Nanobody variants against a histone-like protein

The binder, a nanobody, covers a surface of a histone-like protein where strands rich in valine and other nonpolar residues lie beside a helical stretch bearing glutamates and a lysine. All structures and binding outcomes here come from computation, not from measurement.

Target sequence: MARKLMQRNVTSTKVEFSEVIVQDGAPTIVPCEPVVLTGKLSEEKALSAIKRKNPDKNVVVTNVSHETALYTMPVDKFIELADKSTQA

Starting nanobody: EVQLVESGGGVVQPGGSLRLSCAASGFSISAYLMSWVRQAPGKGPEWVSSIIGADGIIYYADSVKGRFTISRDNSKNTLYLQMNSLRPEDTALYYCAREPTPENPGRAKSSQGTLVTVSS

Here is the predicted structure of the unmutated complex.
């Protein structure tokens, strides 16, 4: 009955971004709360995702970083998702 | 690694023109707020111009409006500043920066700078 578990590295993308506002004819950036997205995204794809989540704001990326975390998951739910060292 | 490398500085007479280039590597300039900043001898940094994000919205400092033009080529990941009608007071070290603001022009990732001297 005990579920058989496997470990897998999953990469996520942390996007720090800011809203651009204009004060006295000059742009100023105001930090927004960072977002963590699934997968390893390029800066262009990260910006596109952030713009979709913030359609009413003029936004720019201020930093993109990637994290890999070790997940333990039940084998019987995701059998075709094998643990591979290529995710390093 | 994030790098910004500028070029195009030199000595020019008043009324002349120069074009500065800033080649970026390690990040995509179209995702960020990109700026030109200058620092005259003995003075603090002065924001010159910005081009922002995917839409390429542009702003200029009042002191350079009508004379300077910022642009970029996203396929070459390169930022440009066309400077026309140059004046002696434009003499400064010019550098490009990622995310400077008018309030804090020296607080972003920046290049080392290229000297522009406007004199007879």
């Amino acid at each position: 009955m005990a579920r058989k578990l496997m470990q897998r590295n999953v990469t996520s993308t942390k996007v720090e971004f800011s809203e651009v506002i204009v004060q006295d004819g000059a742009p100023t950036i105001v930090p927004c709360e960072p977002v963590v997205l699934t997968g390893k995204l390029s800066e262009e794809k990260a910006l596109s995702a952030i713009k979709r989540k913030n359609p009413d704001k003029n936004v720019v990326v201020t930093n993109v970083s990637h994290e890999t975390a070790l997940y333990t998951m039940p084998v019987d739910k995701f059998i075709e998702l094998a643990d591979k060292s290529t995710q390093a | 690694e994030v790098q910004l490398v500028e070029s195009g500085g030199g000595v020019v007479q008043p009324g002349g023109s120069l074009r500065l280039s800033c080649a970026a590597s390690g990040f995509s300039i179209s995702a960020y707020l990109m700026s030109w900043v200058r620092q005259a001898p003995g003075k603090g940094p002065e924001w010159v111009s910005s081009i922002i994000g995917a839409d390429g919205i542009i702003y200029y400092a009042d002191s350079v409006k009508g004379r300077f033009t910022i642009s970029r080529d996203n396929s070459k990941n390169t930022l440009y500043l066309q400077m026309n009608s140059l004046r002696p007071e434009d003499t400064a070290l010019y550098y490009c920066a990622r995310e400077p603001t008018p309030e804090n022009p020296g607080r972003a990732k920046s290049s080392q700078g290229t000297l522009v001297t406007v004199s007879s």

Numbering runs sequentially along each chain and follows no antibody scheme. Each mutant is made from, and compared with, the parent sequence, meaning the best design so far.

What does S28N+Y59V do? Computed binding goes down sharply. In the parent sequence, binder S28 hydrogen-bonds to target E43 and E44, while binder Y59 rests against target V22 and P27. The mutant cannot be placed reliably on the target. Valine may be too short to replace the ring, but either change could be responsible.

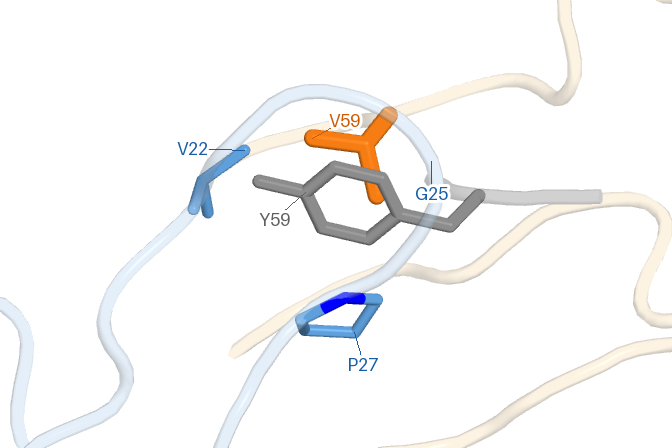
Y59V is shown with the old side chain in gray, the new one in orange, and target V22, G25 and P27 in blue. In every panel, a dashed line is a polar contact in that particular model; the text goes by what most predictions agree on, which may be fewer bonds.

How does S28H+Y32W fare? Predicted affinity is much lower. Binder Y32, in CDR1 with S28, hydrogen-bonds to target E43 and lies against E43, V61 and T62. No dependable binding geometry emerges, perhaps because the larger rings crowd this patch.

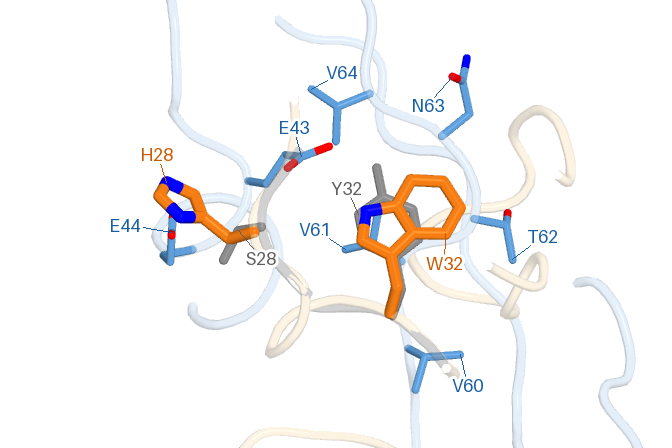
Y32W and S28H are overlaid on the parent's pose near target E43, E44, V61 and T62.

What is the effect of S30I? It is predicted to be strongly deleterious. Binder S30 only grazes E44 and L47 on the target helix, yet isoleucine leaves the nanobody's placement uncertain. Such faint contacts do not explain so large a loss.

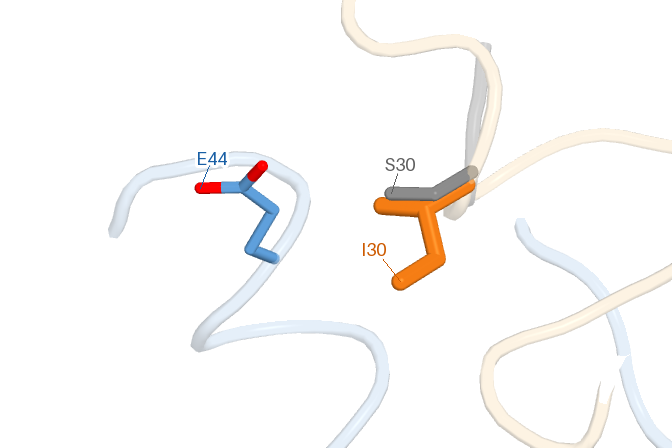
S30I appears beside target E44.

What happens with S28H alone? Predicted binding is greatly reduced, even with binder Y32 intact, and the modelled complex is unreliable. Serine's small hydroxyl may fit beside target E43 and E44 in a way that an imidazole ring cannot.

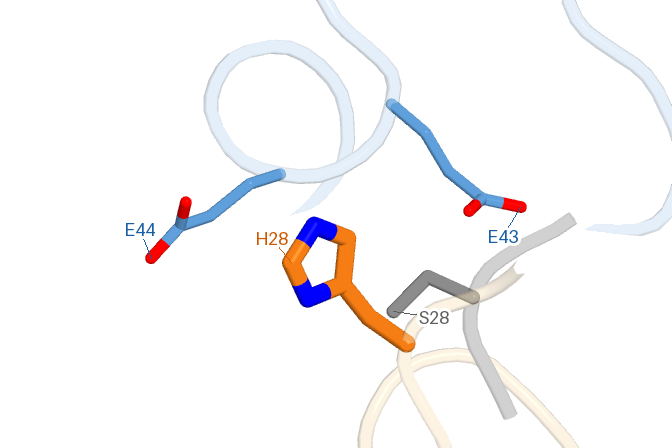
S28H is drawn with target E43 and E44.

How does E99V, in CDR3, compare? This mutant is expected to be a far weaker binder. Binder E99 leans on target T62, whereas the valine version has no trustworthy pose. A short, branched, nonpolar side chain might fail to reach the threonine or might reshape the loop.

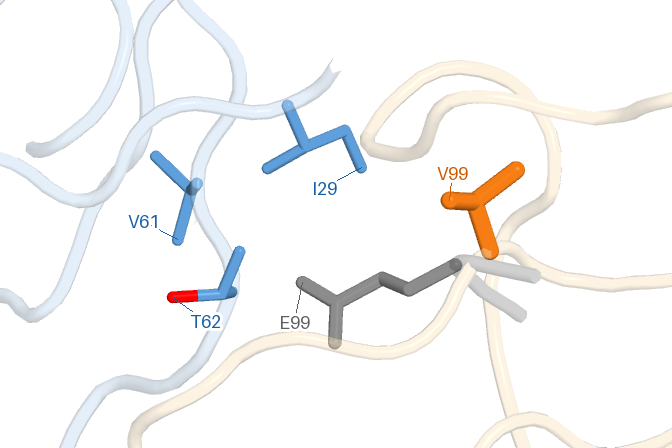
E99V is shown near target I29, V61 and T62.

What follows from A31M+T101I? Computed binding drops steeply. Binder A31 nestles against target E43 and V61, with a backbone-to-backbone hydrogen bond to V61; binder T101 only brushes target P27 and I29. Methionine could pry the backbones apart, but the mutant's geometry is uncertain and neither change is isolated.

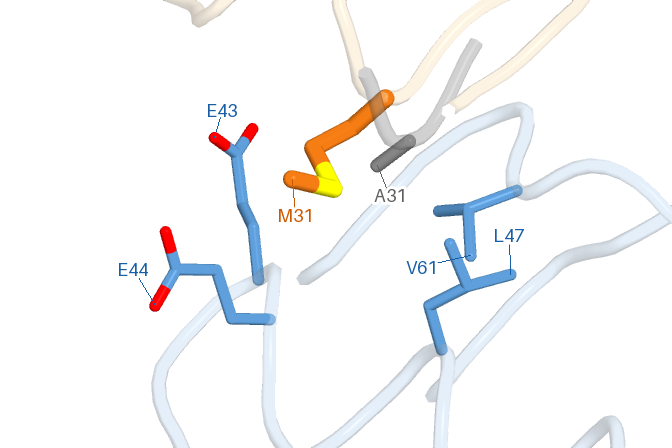
A31M sits among target E43, E44, L47 and V61.

Where does Y32N+I57N rank? Its predicted affinity is far lower. Binder I57 hardly meets target N58, while binder Y32 is well seated against target E43, V61 and T62. Losing the ring is therefore a plausible cause, though there is no credible pose to inspect.

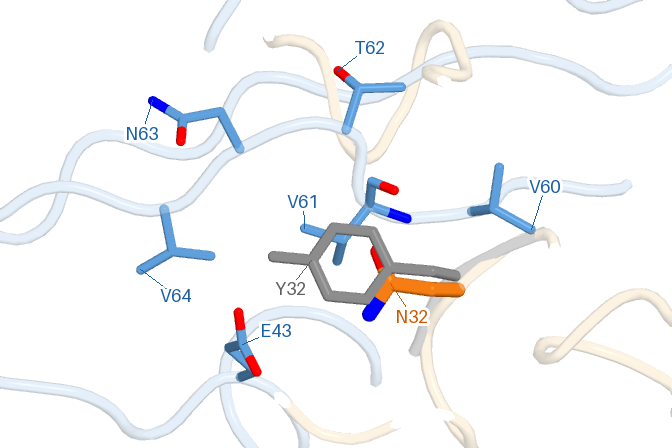
Y32N is superimposed on the parent's pose beside target E43, V61 and T62.

And Y32N+E103N? Predicted binding is again much reduced, with no clear placement. Besides removing the tyrosine ring, this mutant alters binder E103, which hydrogen-bonds to target T28. The recurring Y32N is suspect, but is not tested alone.

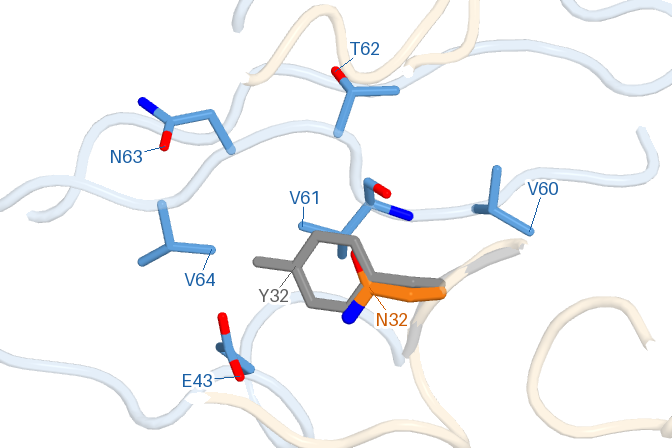
Y32N is laid onto the parent's pose, with target E43 and V60 through V64.

What does A108D do? Computed binding goes down. Neither alanine nor aspartate at this CDR3 position keeps in contact with the target, so the contacts offer no explanation. The added charge might act indirectly through loop shape.

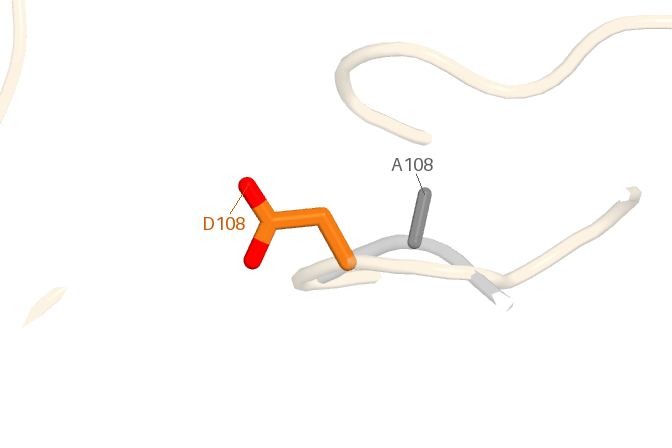
A108D is shown with no target residue near enough to draw.

How does S28K+S50M turn out? The pair is predicted to be highly deleterious. Lysine might seem suited to target E43 and E44, but it replaces the serine that hydrogen-bonds there. Methionine adds bulk at binder S50, which skims target P27. Either could account for the poorly defined complex.

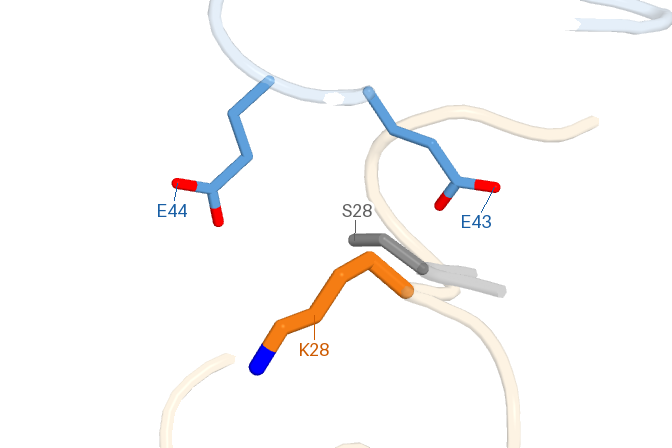
S28K appears next to target E43 and E44.

What about S28Y? Predicted affinity is much lower, and no reliable pose results. Tyrosine keeps a hydroxyl but holds it far from the backbone, suggesting that the fit against target E43 and E44 depends on serine's compactness.

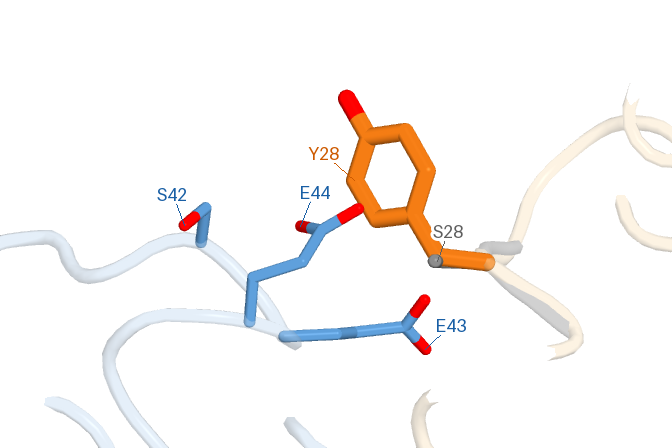
S28Y is overlaid on the parent's pose by target S42, E43 and E44.

What comes of S30I+I58T? Predicted binding is improved, and this mutant becomes the parent sequence. Binder I30 now packs against target E44, presumably along its nonpolar stem, while binder I52 loses its contact with target P27. Binder position 58 has no lasting target contact before or after. Since S30I alone fares so poorly, I58T appears to matter in this pairing, although the contacts do not show how.

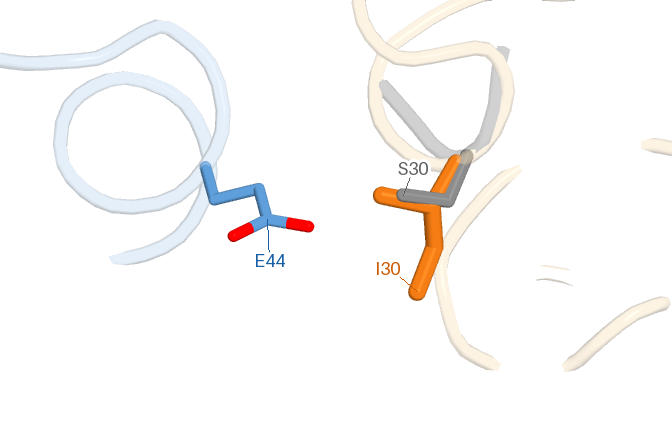
S30I is drawn with target E44.

How does D55T, in CDR2, fare? Computed binding goes up, and the change joins the parent sequence. Binder D55 forms a salt bridge with target K51, which threonine scarcely reaches, but binder L33 gains packing against target V60. An exposed salt bridge may be worth little after shedding water, and giving it up may let the nanobody settle onto the nonpolar strands.

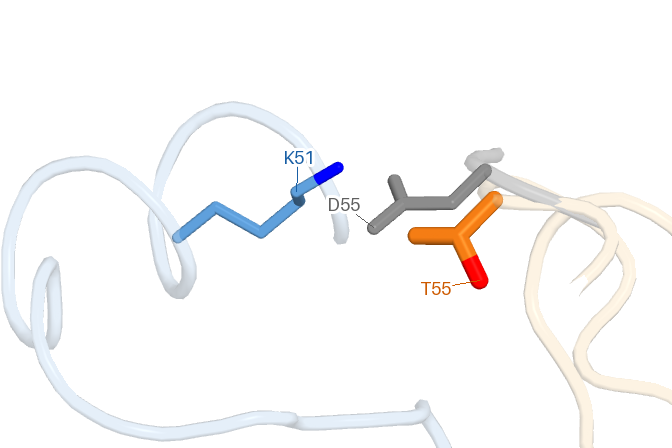
D55T is shown beside target K51.

What is the effect of A54L+Y59L? Predicted binding is essentially unchanged, so the parent sequence stays. Binder L54 presses against target L47 and K51, which alanine only grazes. Binder L59 keeps tyrosine's contacts with target V22 and P27 but not the one with V20, and binder I52 loses target V60. The gains and losses may cancel.

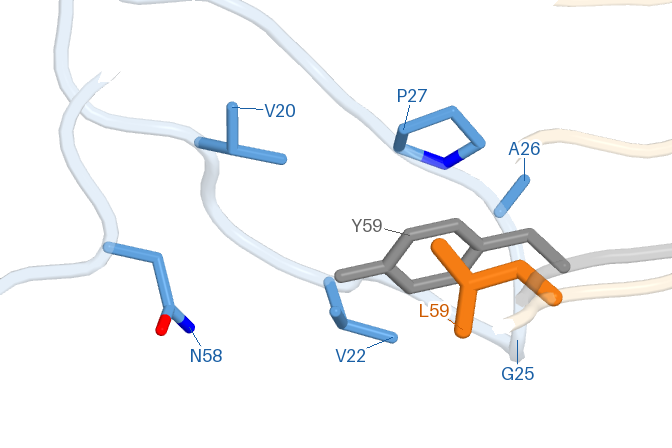
Y59L appears with target V20, V22 and P27.

Where does Y32S+Y59N rank? It is expected to be a much weaker binder. Small polar residues replace both the ring against target E43, V61 and T62 and the ring over target V20, V22 and P27. The lost packing probably explains why no convincing complex is modelled.

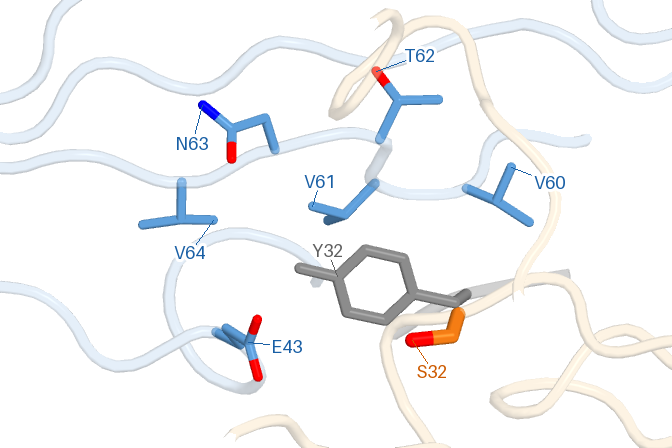
Y32S is superimposed on the parent's pose near target E43, V61 and T62.

What happens with F27N+L33Y? Computed binding falls a long way, leaving the pose in doubt. Binder F27 has only marginal contact with target E43 but may support CDR1 from within. Binder L33 rests on target V60, where tyrosine may be too bulky. The two effects cannot be separated.

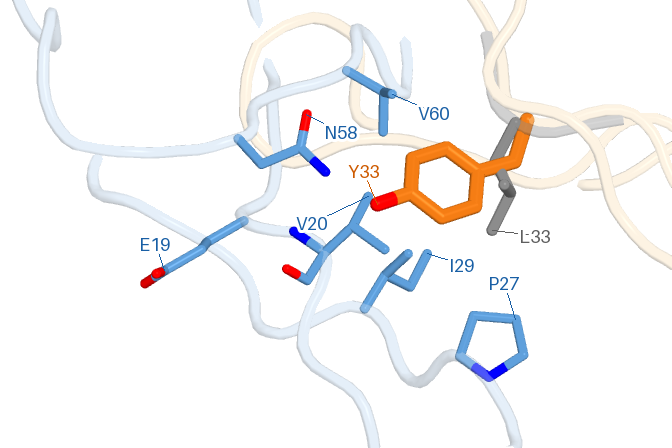
L33Y is laid onto the parent's pose among target V20, P27, I29 and V60.

How does S50T+Y59K compare? Predicted affinity is far lower, with no dependable placement. Threonine adds a methyl group at binder position 50, near target P27, while lysine brings a charge to where Y59 covers target V20, V22 and P27. Charge on that nonpolar patch is the likelier problem, though it is not isolated.

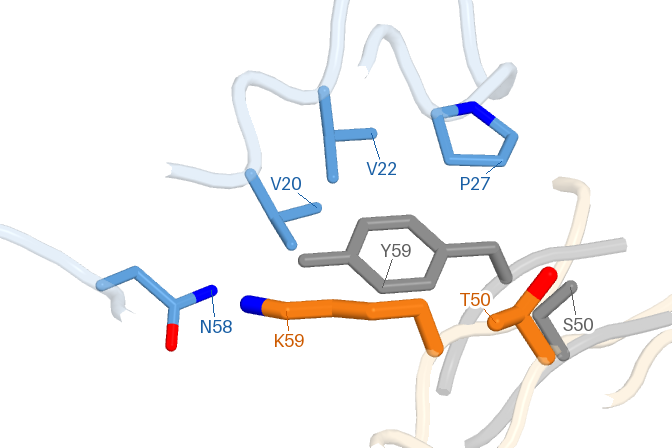
Y59K and S50T are shown with target V20, V22, P27 and N58.

The best design of the series carries S30I+I58T+D55T. Its predicted binding is greatly improved over the start, and its interface is modelled with moderate confidence.

Final nanobody: EVQLVESGGGVVQPGGSLRLSCAASGFSIIAYLMSWVRQAPGKGPEWVSSIIGATGITYYADSVKGRFTISRDNSKNTLYLQMNSLRPEDTALYYCAREPTPENPGRAKSSQGTLVTVSS

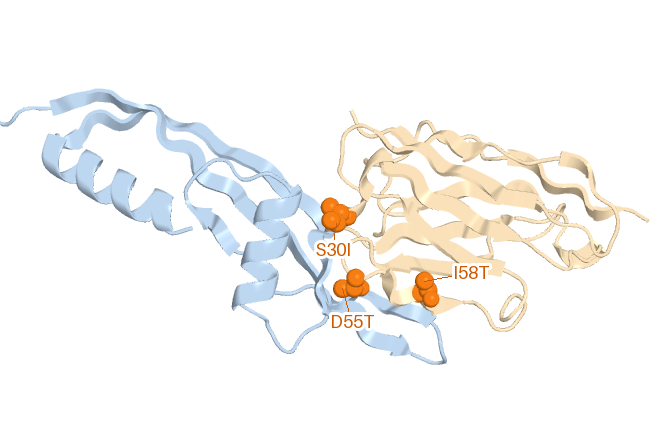
The whole final complex shows the target in pale blue and the binder in pale orange, with the side chains changed by S30I+I58T+D55T as orange spheres.

The predictions favor a CDR1 closely fitted to target E43, V61 and T62: a compact serine at binder position 28, an alanine at 31 whose backbone pairs with V61, and a tyrosine at 32 that both packs and hydrogen-bonds. Over target V20, V22, A26, P27 and V60, they favor nonpolar or aromatic side chains, supplied by binder L33, W47, I52 and Y59. Leucine at 59 is tolerated alongside A54L. Isoleucine at 30 is favored together with T58 but not alone, and threonine at 55 is preferred to a salt-bridging aspartate.

The predictions argue against larger residues at binder position 28, valine at 99 and aspartate at 108. Less certainly, because the evidence comes from paired changes, they also disfavor extra bulk at 31 or 33, replacing Y32, and short, polar or charged side chains at 59.